# Engineering a minibinder against a DUF982 domain

The starting design is a helical minibinder of 66 residues that rests its first and third helices against a DUF982 domain-containing protein from Gammaproteobacteria. All structures here are computed, and every effect on binding is a prediction that no experiment has tested.

Target sequence: MHLKLMEMLSFTHVTIKSPRTGRVIVVRNVRDALTMLTQYWSRRRGEKHRIACDACRNALDEKLSAEDARAAFVAASLEAGI

Starting design: QSEEEEEERSQVFRASLVIDKALDKDPTLSSALKAAKAFMKKNGITSPRLKRRILRQAKKDAAEAQ

Structure prediction before any mutation:
């Protein structure tokens, strides 16, 4: 476990809609993005969702930048229509 | 201290997701507070400061749902 997990790997904020209520959710870092992808995501899941999960995990493992993980997360949100 | 602040922010974010799910079913303050309290019990949250932040989030979210 790397010390960067404690910093949560901040990235430029992303605004998405809750898959349940449509309310605005602001995602600020890789850890929170991964939480959304794994524990609070829409049923509209595809390849972009899987790629985003992998990207977030790779960023937490210092194999990918936080901003690259953010890009993958945004792609997954577009796939899900949120 | 910065690490503690980030952990608290993470718990508030996680709580907000649970609260959002509850408001989807019942968009009332009571529903949001119940969900927030259940989250804090399940996750062993005992810090009075963190509890106050989570309850404040529940009130804010419930107001936005109405």

Target residues are always labelled as such; all others belong to the binder. On helix 1, F13 lies against target I25, V27, D32 and M36, and L17 meets target M36 and Y40. A turn further along, D20 hydrogen bonds to target S18, T21 and Y40 and forms a salt bridge with target R23. From helix 3, D61 and E64 pair with the same arginine.

## Step 1: L17Y + D24T + E64D

With L17Y + D24T + E64D, the modelled interface deteriorates sharply. Tyrosine adds bulk beside target M36 and Y40, threonine removes a charge near target R20, and aspartate shortens the reach toward target R23. No reliable binding arrangement emerges, so the cause is unresolved. The starting sequence remains the working design.

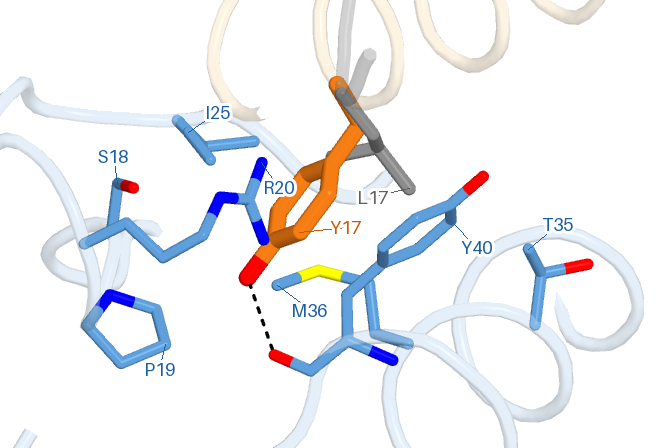
L17Y near target M36 and Y40, with the old side chain gray, the new one orange and target residues blue. Here and below, any dashes link polar atoms that lie close in one sampled model; the text goes by what most predictions agree on, which may be fewer bonds.

## Step 2: E7M + R9Q

The pair E7M + R9Q improves the modelled interface and is carried forward. Position 7 trades a salt bridge with target R31 for packing against target M6, while Q9 reaches target R28. Removing a positive charge near that arginine may help, as may the methionine contact, but their contributions cannot be separated.

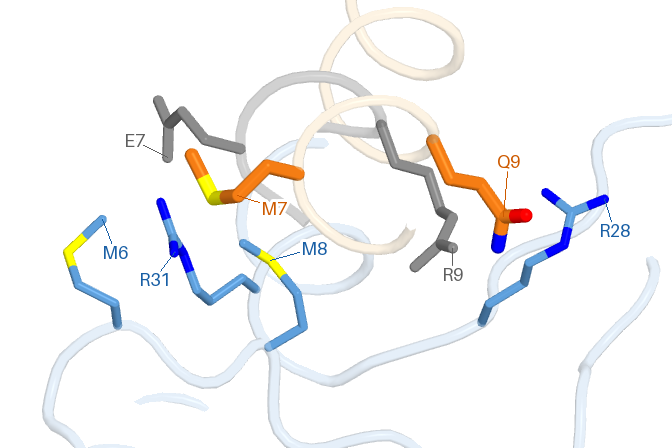
E7M + R9Q with target M6, M8, R28 and R31.

## Step 3: E6K + R56E

After E6K + R56E, the modelled interface is essentially unchanged, and neither substitution is kept. Position 6 only grazes target M8 and S10 with either charge, and position 56 on helix 3 has no lasting target contact.

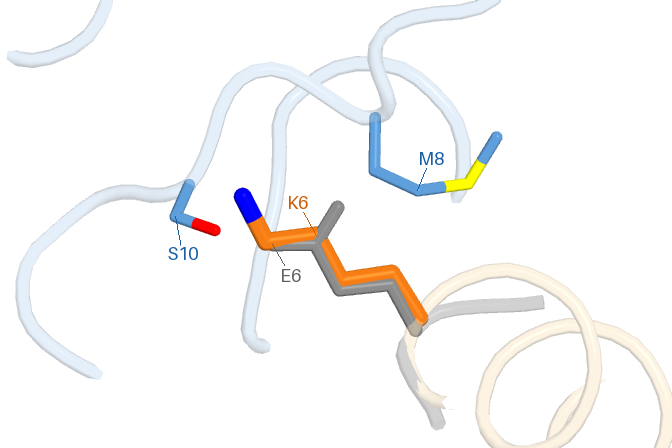
E6K beside target M8 and S10.

## Step 4: P27K + A65V

P27K + A65V leaves the modelled interface about level, so the working design stands. Loop position 27 stays off the target. The larger side chain at 65 reaches target T21 and E64 gains a hydrogen bond to the backbone of target V24, but K21 loses its backbone hydrogen bond with target Y40.

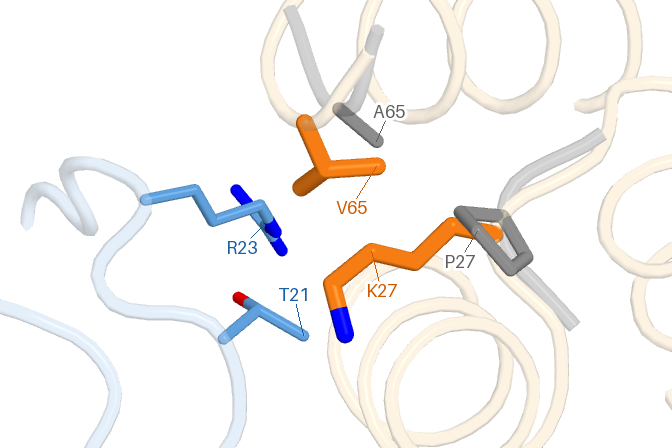
P27K + A65V, shown with target T21 and R23.

## Step 5: F13M

The single substitution F13M makes the modelled interface deteriorate greatly and is discarded. Methionine still touches target I25 and D32 but loses target V27 and M36. A flexible chain apparently cannot cover this largely hydrophobic patch between strand and helix as the broad, flat ring does.

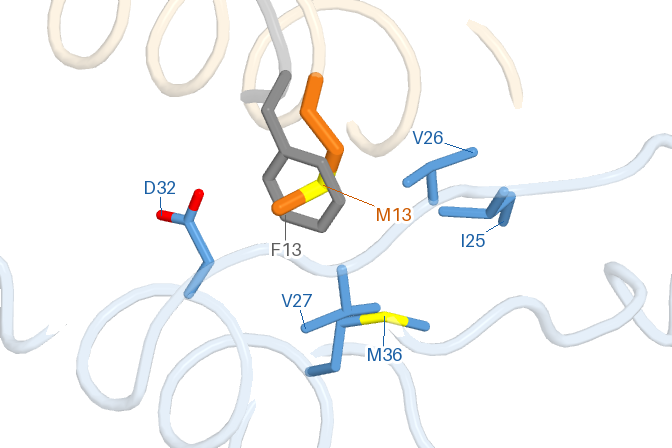
F13M among target I25, V27, D32 and M36.

## Step 6: S10L + F13Y

Under S10L + F13Y, the modelled interface deteriorates severely, and the pair is dropped. Leucine cannot make the hydrogen bond that S10 now offers target D32, and tyrosine brings a hydroxyl to the hydrophobic patch. Either could be costly, but the variant cannot be placed reliably enough to tell.

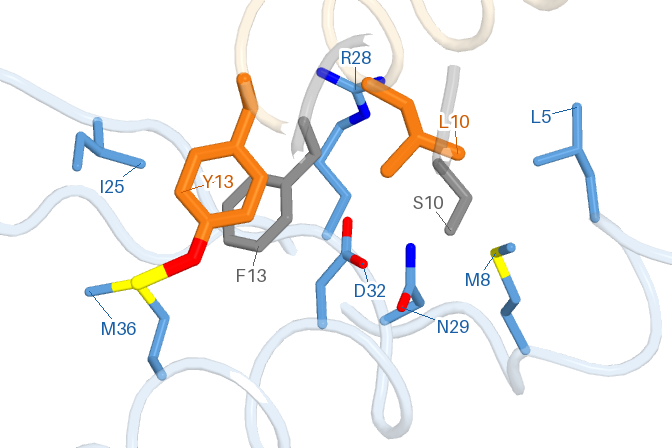
S10L + F13Y near target M8, I25, D32 and M36.

## Step 7: E3W + F13L

A large deterioration of the modelled interface follows E3W + F13L, leaving the working design as it was. A bulky ring replaces the glutamate resting on target K4, while position 13 loses its aromatic surface. The latter change recalls step 5, although the binder's placement is too uncertain to assign blame.

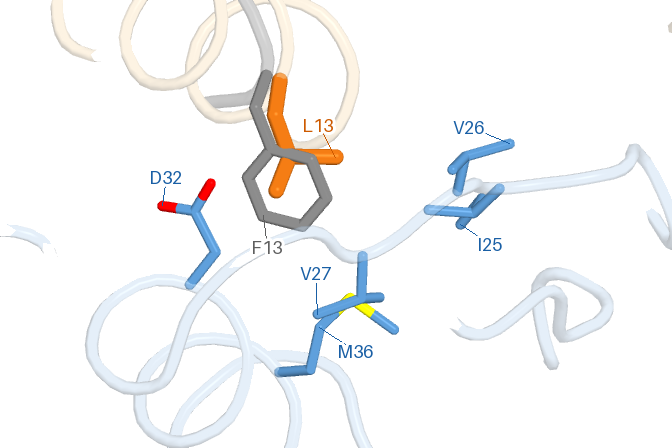
F13L with target I25, V27, D32 and M36.

## Step 8: E6K + P27K + A65V

Combining E6K + P27K + A65V improves the modelled interface and gives a new working design. V65 meets target T21, K6 only brushes target S10, and K27 stays clear. Elsewhere, S16 gains hydrogen bonding with target R23, while D20 and K21 lose theirs with target Y40. These substitutions brought no gain in steps 3 and 4, so the benefit may depend on their combination.

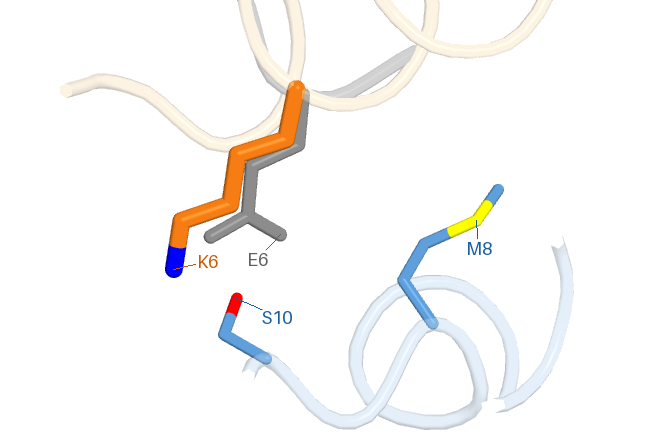
E6K near target M8 and S10.

## Step 9: R56E

On its own, R56E makes no appreciable difference to the modelled interface and is set aside. Neither arginine nor glutamate engages the target from this position, which probably explains the indifference to charge.

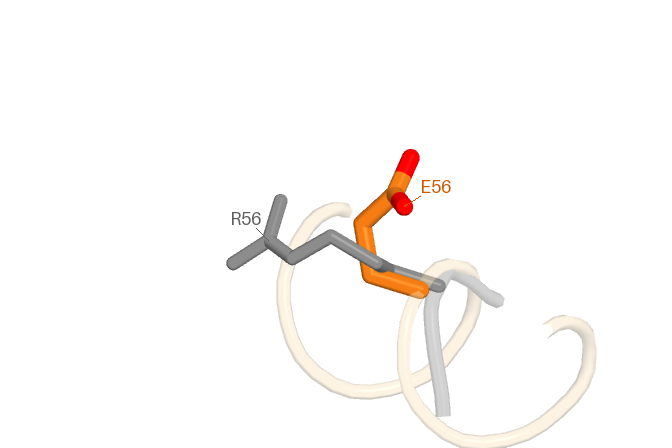
R56E, with no target residue close enough to draw.

## Step 10: L17V

The modelled interface deteriorates markedly with L17V, so leucine stays. Valine keeps contact with target Y40 but falls short of target M36, and its branching near the backbone also suits a helix less well. D20 regains its hydrogen bond to target Y40, yet this apparently cannot compensate for the lost packing.

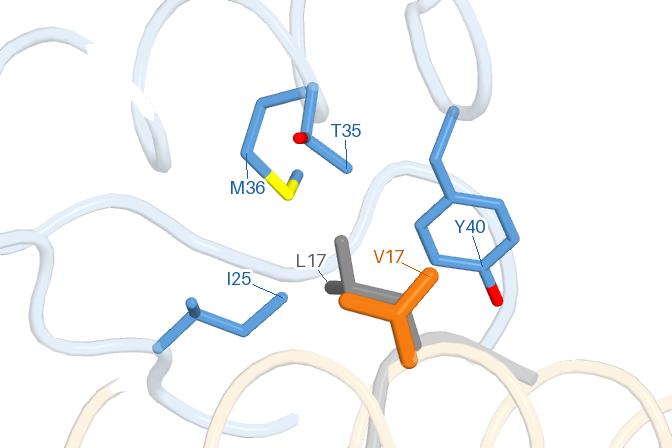
L17V beside target I25, T35, M36 and Y40.

## Step 11: Q11A + V18N + R56E

With Q11A + V18N + R56E, the modelled interface improves, and all three join the working design. None of the new side chains holds a target contact, and V18 only skimmed target Y40. D20 and K21 recover hydrogen bonds with that tyrosine, while V65 leaves target T21. The effect seems indirect, and step 9 shows that R56E alone is insufficient.

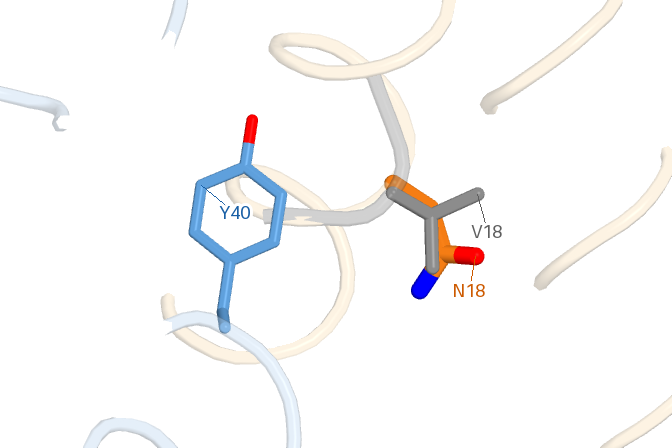
V18N near target Y40.

## Step 12: E4Q + D61N

E4Q + D61N causes the modelled interface to deteriorate and is not retained. Position 4 is off the interface before and after. N61 still touches target R23, but a hydrogen bond replaces the salt bridge, making the lost charge pairing the likelier cause. F13 also slips away from target I25.

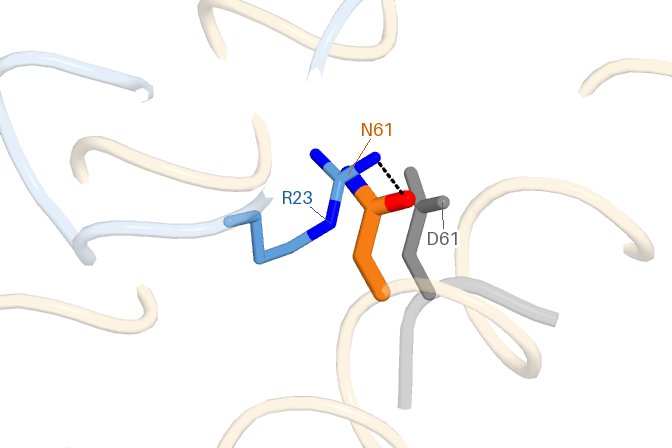
D61N beside target R23.

## Step 13: F13Y + D61L

The modelled interface deteriorates steeply under F13Y + D61L, and both are rejected. Y13 hydrogen bonds to the backbone of target D32 but gives up target V27 and M36. L61 lies against target R23 without balancing its charge. Both losses may contribute.

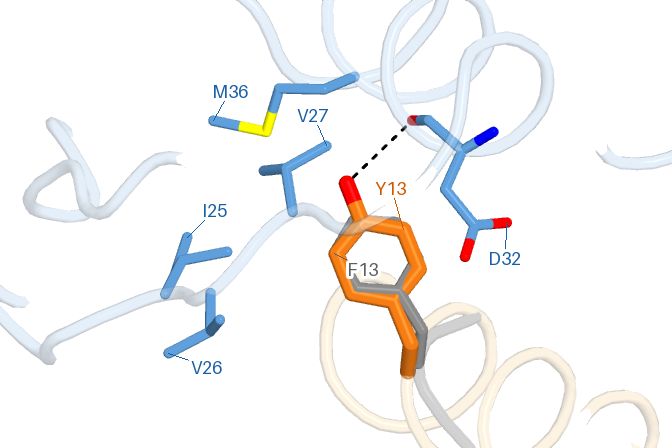
F13Y among target I25, V27, D32 and M36.

## Step 14: Q9E + L17W + D24E

Q9E + L17W + D24E brings a major deterioration of the modelled interface and is abandoned. E9 largely withdraws from target R28, while E24 preserves the salt bridge with target R20. W17 keeps target M36 and Y40 and extends to target I25, but F13 loses target M36. The large indole may crowd its neighbour, though this step does not isolate it.

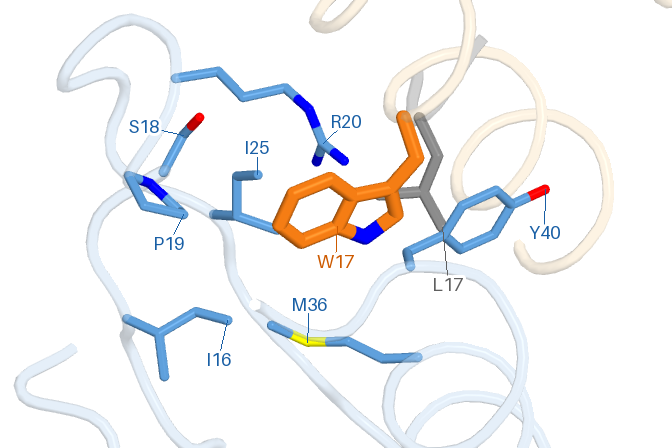
L17W with target I25, M36 and Y40.

## Step 15: Q9L + F13I + K21L

After Q9L + F13I + K21L, the modelled interface deteriorates drastically, so the working design is unchanged. Leucines replace polar side chains that met target R28, R20 and Y40, and isoleucine removes the ring at 13. Without a dependable model of the complex, the new contacts are unknown.

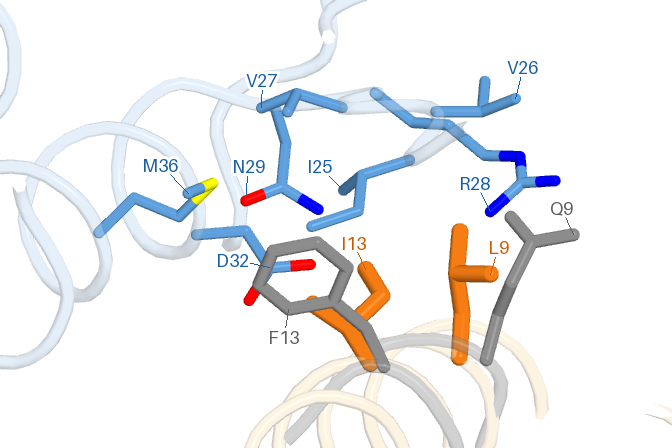
Q9L + F13I laid onto the earlier design's pose, near target I25, V27, R28 and M36.

## Step 16: A62F

A62F improves the modelled interface and is adopted. Neither alanine nor phenylalanine makes a steady target contact from this helix 3 position, and D24 loses its salt bridge with target R20, so the contacts do not explain the gain. Better packing within the binder is one possibility.

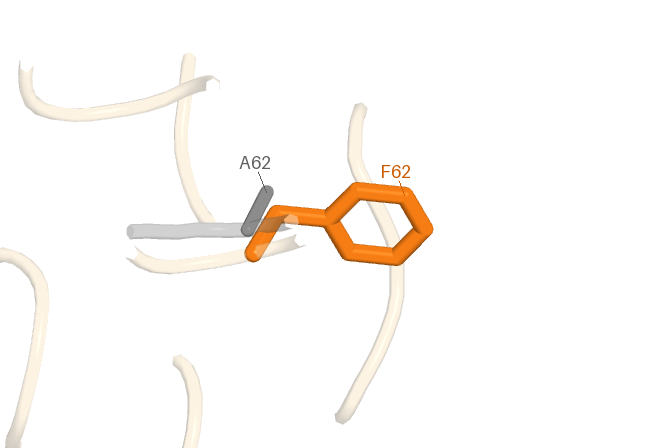
A62F, with no target residue near enough to show.

## Step 17: E64A + V65A

With E64A + V65A, the modelled interface deteriorates, and the pair is not kept. E64 and V65 both lean on target R23, and E64 hydrogen bonds to the backbone of target V24. A64 loses that bond and scarcely reaches the arginine, while A65 touches target T21 instead. Reduced support around target R23 is a plausible cause.

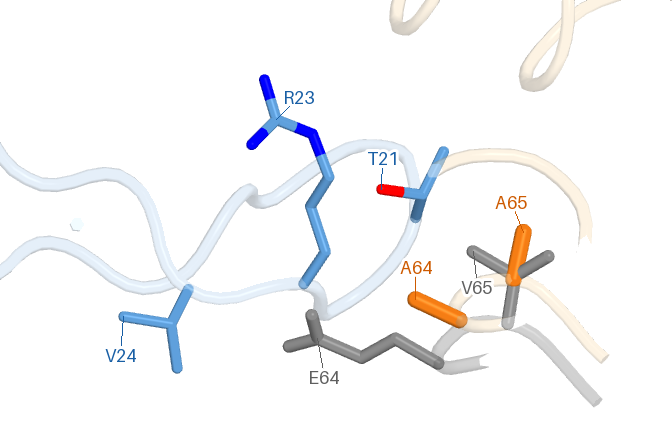
E64A + V65A with target T21, R23 and V24.

## The final design

The best design is the one from step 16, carrying E6K + E7M + R9Q + Q11A + V18N + P27K + R56E + A62F + A65V. Its modelled interface is confidently predicted and greatly improved over the start.

Final sequence: QSEEEKMEQSAVFRASLNIDKALDKDKTLSSALKAAKAFMKKNGITSPRLKRRILEQAKKDFAEVQ

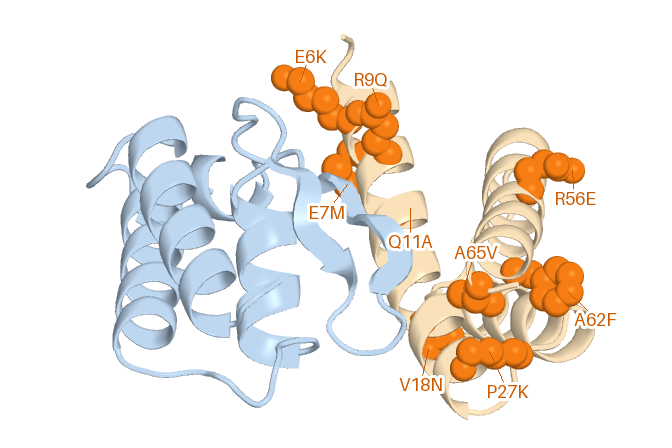
The final complex, with the target pale blue, the binder pale orange and side chains that differ from the start as orange spheres.

## What this target wants from a binder

The predictions favor phenylalanine at 13 and leucine at 17, together covering target I25, V27, M36 and Y40. Every variant that alters either fares far worse, although only F13M and L17V isolate the effect. Wherever such a variant can be placed, one of the two positions has lost target M36.

Around this core, the favored design uses polar side chains: S10 for target D32, and D20 for target S18, T21, R23 and Y40. K21 and D24 rest against target R20. On helix 3, the models prefer acidic D61 and E64, together with V65, gathered around target R23.

The changes to avoid are therefore resizing the core residues and, on less direct evidence, neutralizing D61 or trimming positions 64 and 65. The predicted gains come from the rim of the interface and beyond it, with the core left intact.